Engineer: The target is a reductase from Lactobacillaceae, possibly just one domain of it, and the site is a patch made mostly of helices and loops.

Target sequence: MLFKYKDDYQKIVYDLLSLVPNMDKMDRITDEIDWYQDDDSRNFYLWKDQNDNWSGLLGVEDKEQNLLIRRLILVPEMFTLPNCFKMLDELEKIDLGKKIVGSLETAKVCEEWEQAQNE

Starting nanobody, numbered sequentially rather than by an antibody scheme: QVQLQESGGGLVQAGGSLRLSCAASRSIDSINSMNWYRQPPGMQRELVATITIYGDTIYADSVKGRFTISRDRARNTVYLQMNSLKPEDTGVYYCNALEYDLRRGRIDLYWGQGTQVTVSS

In silico complex, binder last:
């Protein structure tokens, strides 16, 4: 289930961003959190798994016609294609009417998700 | 970039066993999850089994107790041991890998071409 970022979640977001390669430096993680907070079009969503654990993070930028997925992070034990799809399915329910598109980093998962919906 | 090649499919009678192999073209040590999917005739692909980078395993309810996913890091290969096969297990079985590419900061997704499993009654 997706939860929109609140300041109470900052430590959770910090820990999830630290899973990204080359993001384990404090300055880079703090800079990214600040960058999302500087513009209302950029939002983090946190994902709870079926065991009620914080296991995932979406970084989303709201464009005119698209939702751009800038970050898709899952803890290693949950990093499976079905769980990626669950996160994207839940995001789609939140913002009906905009097309979900991948960034360079997330494009392969987003393309596969789009294909699975047409099958 | 990794290429995945499945093998070990075939025709088997109900109650029989097969062992599928998925050979990777490079080391699988950095791959976050290796998966087996199947596509029954006229249906969507469904997850069968997952092995995570830490070696934890996850199974679909329909195969629990009958199927075992394992891996051999030295051979860059993931296996699916399928026992007590049923006609409902018929389909094309696909190997799949999901990886954070550390150099590019990207999520990479790889699929094999599939191997047919047919279970006759």
């Amino acid at each position: 289930m997706l939860f929109k970022y609140k300041d109470d979640y900052q430590k959770i977001v910090y820990d999830l961003l630290s899973l990204v390669p080359n993001m384990d430096k404090m300055d880079r993680i703090t800079d990214e959190i600040d960058w999302y907070q500087d513009d209302d079009s950029r939002n983090f969503y946190l994902w709870k798994d079926q065991n009620d654990n914080w296991s995932g993070l979406l970084g989303v930028e709201d464009k005119e016609q698209n939702l751009l997925i800038r970050r898709l992070i899952l803890v290693p034990e949950m990093f499976t294609l079905p769980n990626c799809f669950k996160m994207l399915d839940e995001l789609e329910k939140i913002d009906l009417g905009k097309k979900i598109v991948g960034s360079l980093e997330t494009a392969k998962v987003c393309e596969e998700w789009e294909q699975a919906q047409n099958e | 970039q990794v290429q995945l090649q499945e093998s070990g499919g075939g025709l088997v009678q109900a109650g029989g066993s097969l062992r599928l192999s998925c050979a990777a073209s490079r080391s699988i040590d950095s791959i976050n999850s290796m998966n087996w999917y199947r596509q029954p005739p006229g249906m969507q692909r469904e997850l069968v089994a997952t092995i995570t980078i830490y070696g934890d395993t996850i199974y679909a309810d329909s195969v629990k107790g009958r199927f075992t996913i394992s891996r051999d890091r030295a051979r860059n290969t993931v296996y699916l041991q399928m026992n007590s096969l049923k006609p409902e297990d018929t389909g094309v079985y696909y190997c799949n890998a999901l990886e954070y590419d550390l150099r590019r900061g990207r999520i990479d997704l790889y699929w094999g071409q599939g191997t047919q499993v047919t279970v006759s009654s």

Analyst: The nanobody's CDR1 meets target F79 and T80, while CDR3 reaches from target P21 across F79 and L81 to E112. Every structure and outcome here is predicted, with no binding measured. Each variant is compared with the parent, the best design so far.

Engineer: If L98T is made, would you call the result a stronger or weaker binder?

Analyst: Weaker, by prediction. In CDR3, L98 rests against target F79 and T80, and with threonine the nanobody has no reliable placement. A shorter, more polar side chain probably covers the phenylalanine less well.

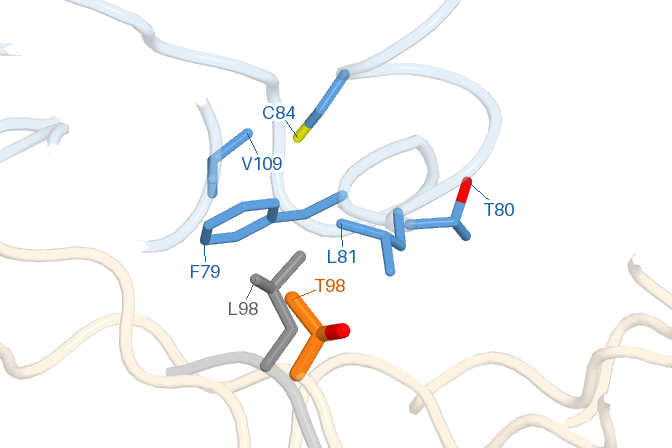
L98T near target F79, T80 and L81, with the old side chain gray, the new one orange and target residues blue. The close-ups each come from a single predicted structure, whose polar contacts are dashed; the text follows the consensus of the predictions, so the two can differ.

Engineer: Is L98F+Y100H expected to enhance or reduce affinity?

Analyst: It is expected to reduce it. Both original residues touch target F79, and Y100 also meets target P21. The variant's pose is uncertain. Phenylalanine may crowd the site, or histidine may offer too little nonpolar surface, but their effects can't be separated.

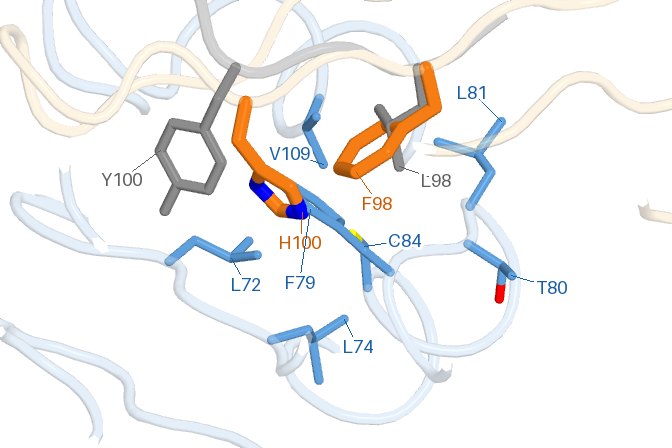
L98F+Y100H laid onto the parent's pose, near target L72, F79 and T80.

Engineer: Tell me if D108L+L109D compromises binding.

Analyst: Yes, predicted binding suffers. In CDR3, D108 only grazes target K108, whereas L109 lies against target L81 and E112. No dependable pose emerges, but the swap plausibly moves leucine off a useful contact and puts an acid beside a glutamate.

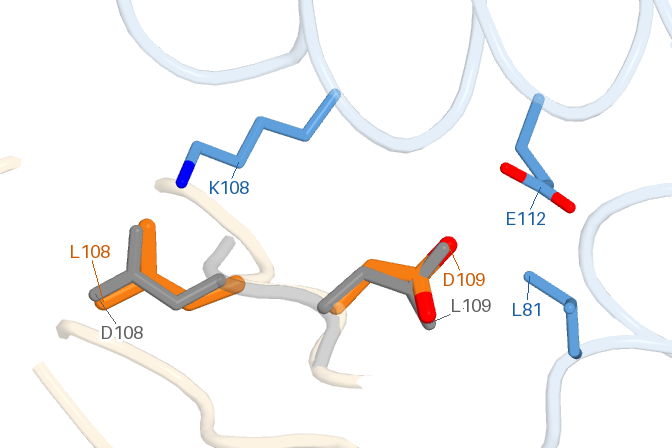
D108L+L109D laid onto the parent's pose, near target L81, K108 and E112.

Engineer: Compare I107R with the parent: which binds more tightly?

Analyst: The parent, as modelled. I107 in CDR3 nestles among target L72, F79 and V109, and makes a backbone hydrogen bond with target E105. Arginine leaves the pose unresolved, probably because a long, charged side chain suits that hydrophobic cluster poorly.

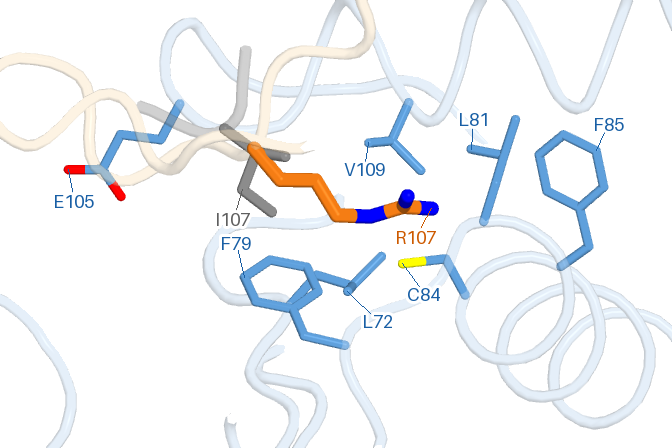
I107R laid onto the parent's pose, near target L72, F79 and V109.

Engineer: Would S33Q make a stronger or weaker binder?

Analyst: A weaker one is predicted. S33 in CDR1 hydrogen-bonds to the backbone of target F79 and touches T80. Glutamine may be too long for such a close approach, though its own contacts can't be assigned.

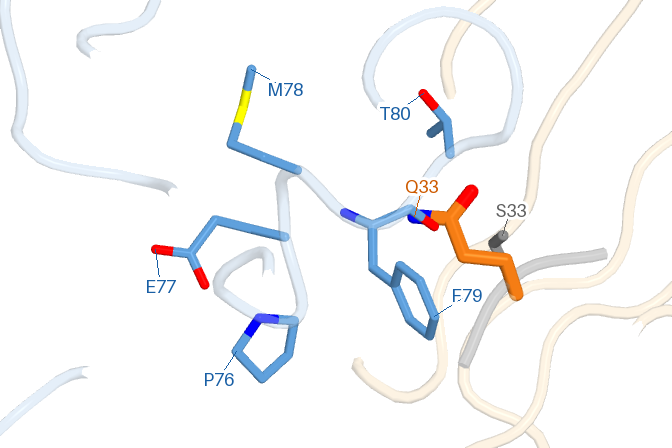
S33Q beside target F79 and T80.

Engineer: Should I expect I107A to raise or lower affinity?

Analyst: Expect lower affinity, with no settled pose. Alanine presumably can't span target L72, F79 and V109 as isoleucine does. Together with the arginine result, that suggests a need for nonpolar bulk.

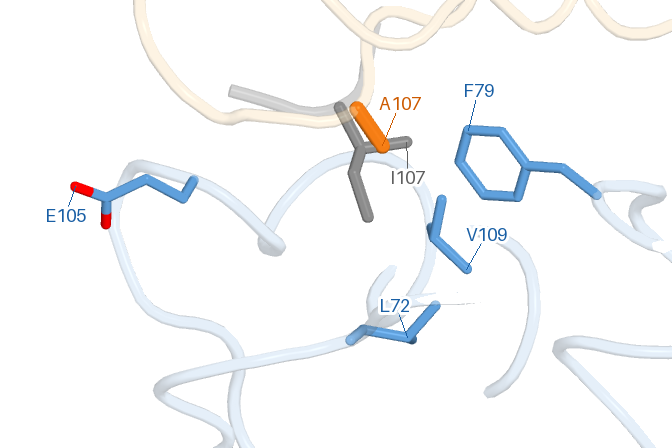
I107A with target L72, F79, E105 and V109.

Engineer: Does Y54T compromise binding?

Analyst: No, it strengthens predicted binding and is carried forward. In CDR2, tyrosine touches target P76, while threonine touches both P76 and E77. Binder I53 also gains contact with target P76, so the smaller residue may let the loop settle closer. The improvement comes despite binder L98 losing target T80 and binder W111 losing its hydrogen bond to target E112.

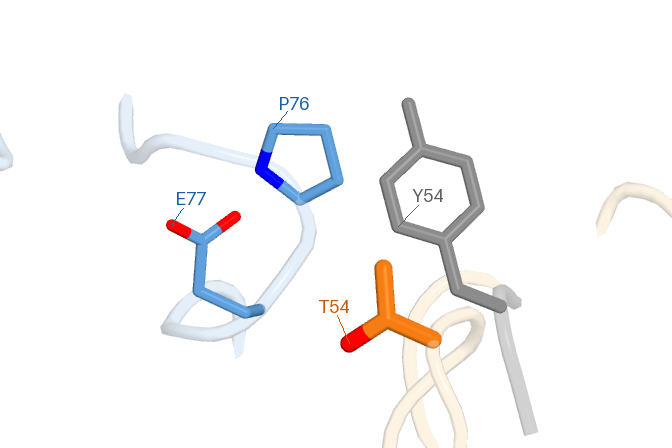
Y54T beside target P76 and E77.

Engineer: Which binds more tightly, N32R+S33D or the parent?

Analyst: The parent, by a wide predicted margin. Binder N32 leans on target F79, and S33 bonds to its backbone. The variant can't be placed with confidence. Bulk or charge may disturb this close fit, but neither mutation can be singled out here.

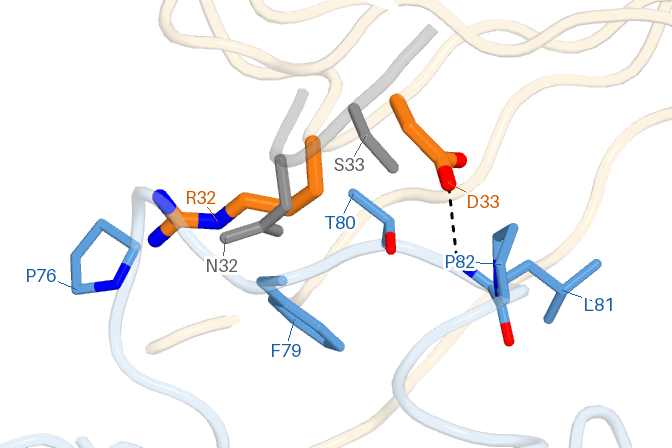
N32R+S33D near target P76, F79 and T80.

Engineer: Would you call Y100L stronger or weaker?

Analyst: Neither; predicted binding is comparable, so the parent stays. In this parent, Y100 touches target F79 and E105 and hydrogen-bonds to the latter, while leucine touches target P21 and F79. Elsewhere, binder R45 gains a salt bridge to target E112, L98 regains target T80, and T54 loses target P76. These exchanges may roughly cancel.

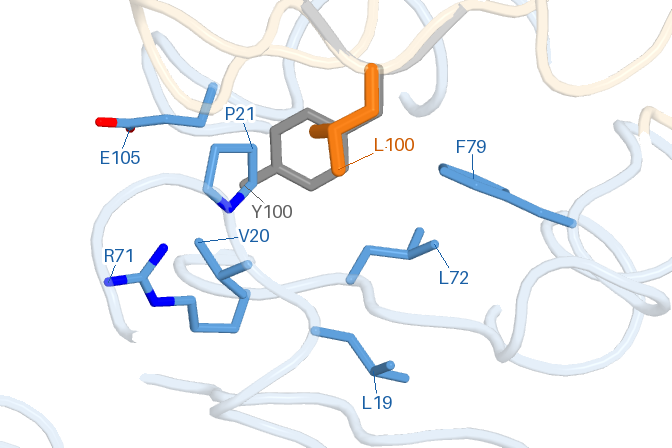
Y100L with target P21, F79 and E105.

Engineer: Is L109Y expected to enhance or reduce affinity?

Analyst: A sharp reduction is expected. Binder L109 fits between target L81, K108 and E112, and tyrosine yields no trustworthy pose. Its larger, rigid ring may not fit that space.

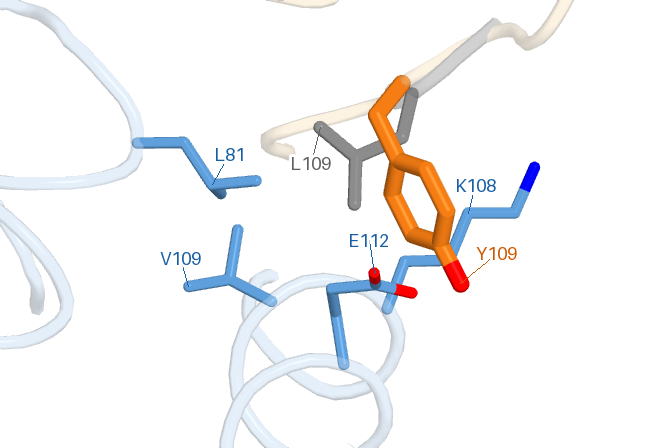
L109Y among target L81, K108 and E112.

Engineer: Tell me if T52S compromises binding.

Analyst: It doesn't; predicted binding is far stronger, and T52S joins Y54T in the parent. Threonine in CDR2 presses on target E77, whereas serine only brushes E77 and T80. Binder Y37 now meets target L81, T50 meets target P82, and R45 forms a salt bridge with target E112, though T54 loses target P76. Removing one methyl group may let the whole nanobody seat better.

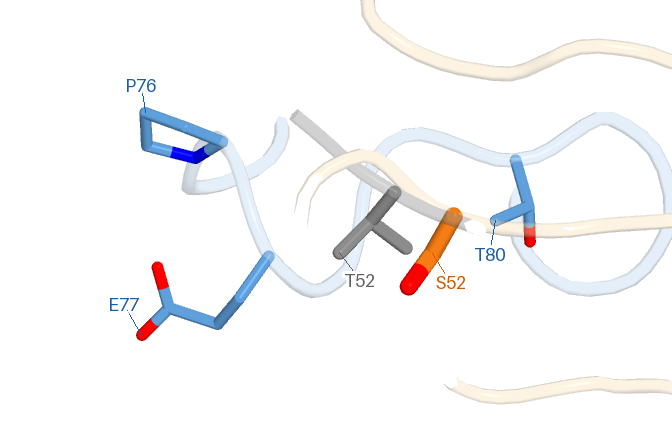
T52S near target P76, E77 and T80.

Engineer: Between L98R and this parent, which binds more tightly?

Analyst: The parent is predicted to, by far. L98 now lies against target F79 and L81. Arginine's contacts are uncertain, but burying a charge between those hydrophobic residues is probably costly.

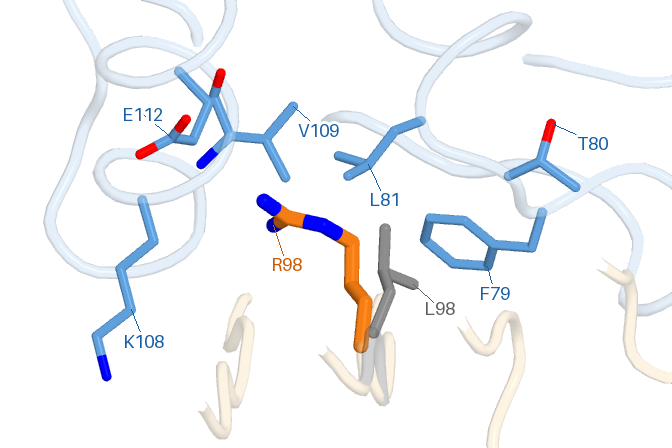
L98R laid onto the parent's pose, near target F79, L81 and E112.

Engineer: Would T54S+L98Y give a stronger or weaker binder?

Analyst: Much weaker, as computed, with no clear pose. Binder T54 touches target E77, and L98 touches target F79 and L81. Crowding by tyrosine would fit the earlier phenylalanine variant, but neither aromatic mutation appears alone, and serine could contribute.

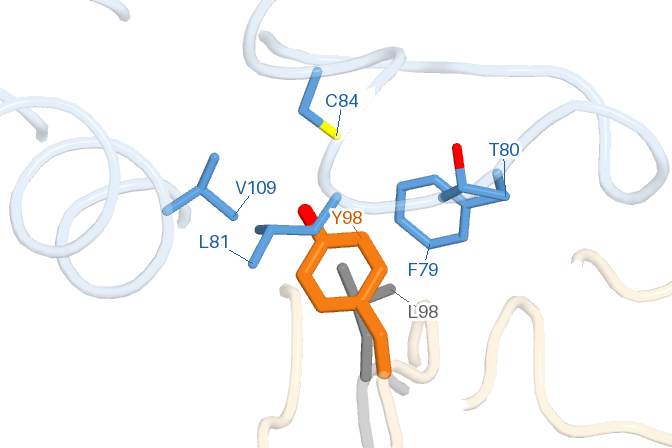
L98Y beside target F79, T80 and L81.

Engineer: Is S33T+I53V likely to enhance or reduce affinity?

Analyst: It is expected to reduce it greatly. The parent uses S33 to bond to the backbone of target F79 and I53 to cover target P76. The variant has no reliable placement. Threonine's extra methyl or valine's shorter reach could be responsible, conservative as both look.

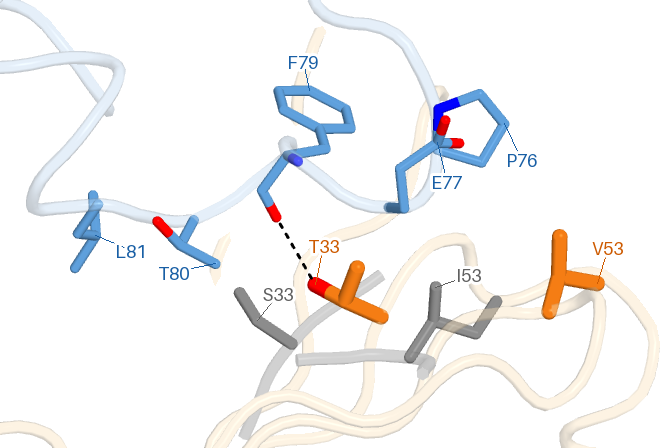
S33T+I53V near target P76, F79 and T80.

Engineer: Does S52H compromise binding?

Analyst: Yes, severely in the prediction. Binder S52 hardly reaches target E77 and T80, and histidine leaves the pose in doubt. Since serine outperforms both threonine and histidine, there is probably little room here.

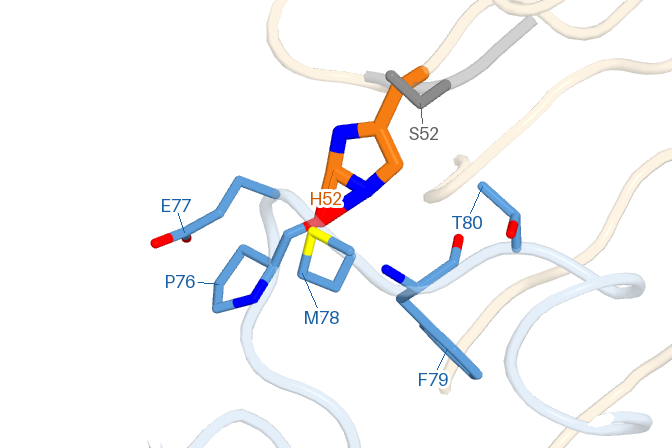
S52H near target E77, F79 and T80.

Engineer: Compare L109D alone with the parent: which binds more tightly?

Analyst: The parent, by a large computed margin. Leucine's contacts with target L81, K108 and E112 give way to an unresolved pose. Lost nonpolar packing and repulsion from the glutamate probably outweigh any attraction to the lysine. This mutation could also account for the earlier swap's result.

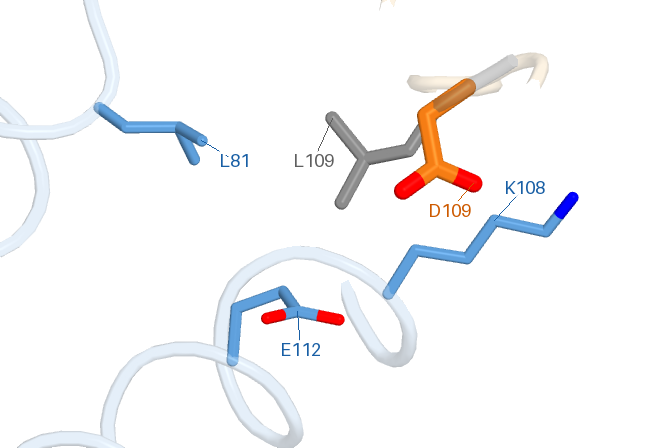
L109D among target L81, K108 and E112.

Engineer: Would N32R alone be stronger or weaker?

Analyst: Far weaker, by prediction. Arginine still touches target F79, as asparagine does, so the contacts don't explain the loss. It does show that N32R can hurt without S33D.

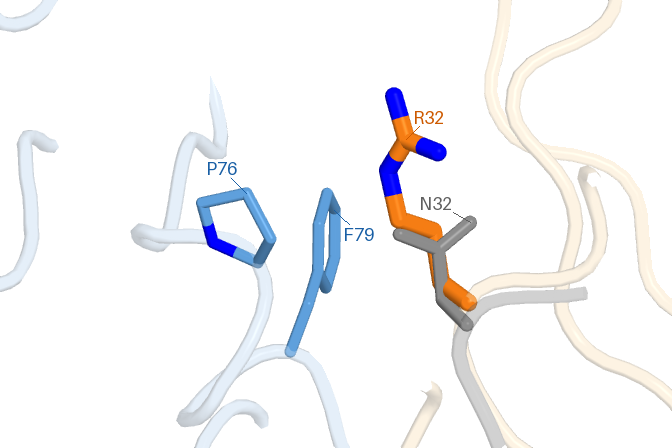
N32R beside target P76 and F79.

Engineer: Is I58E+L102N expected to enhance or reduce affinity?

Analyst: It is expected to enhance it, and both mutations are kept. In CDR2, E58 retains isoleucine's contact with target P82 and adds a salt bridge to target K86. In CDR3, N102 touches target P21, as leucine does. The new charge pair is a plausible cause, but neither mutation is isolated.

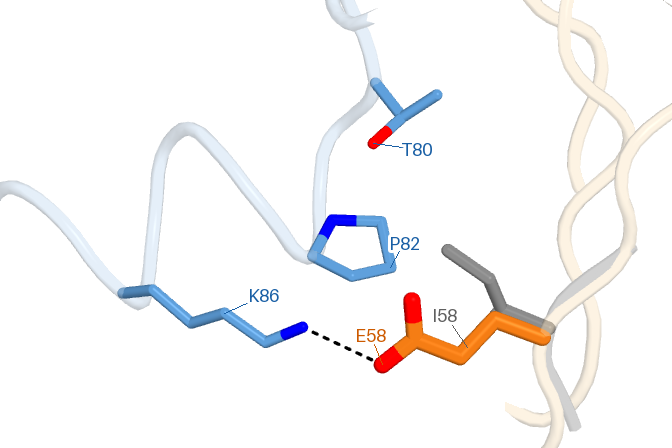
I58E with target T80, P82 and K86.

Engineer: Which design is best overall?

Analyst: The one carrying T52S+Y54T+I58E+L102N. Its interface is confidently modelled, and its predicted binding is far better than the starting nanobody's.

Final sequence: QVQLQESGGGLVQAGGSLRLSCAASRSIDSINSMNWYRQPPGMQRELVATISITGDTEYADSVKGRFTISRDRARNTVYLQMNSLKPEDTGVYYCNALEYDNRRGRIDLYWGQGTQVTVSS

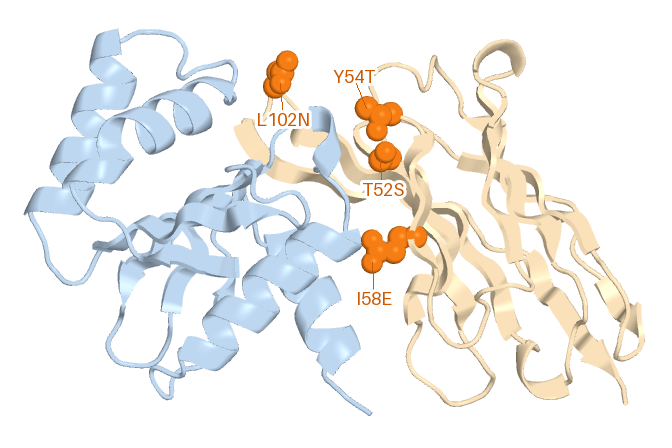
The whole final complex, with the target pale blue, the binder pale orange and side chains that differ from the start as orange spheres.

Engineer: What does this target want from a binder?

Analyst: The predictions favor an aliphatic core of binder L98, I107 and L109 over target L72, F79, L81 and V109. Beside it, they favor N32 against target F79 and a small S33 bonded to that residue's backbone. In CDR2, they prefer compact residues near target E77: serine at 52 and threonine at 54.

Around that core, the best model pairs binder E58 with target K86, and framework Y37 and R45 with target E112. Binder position 100 accepts tyrosine or leucine. The predictions argue against shrinking the core residues or adding charge or aromatic bulk there, and against larger side chains at binder positions 32, 33 and 52.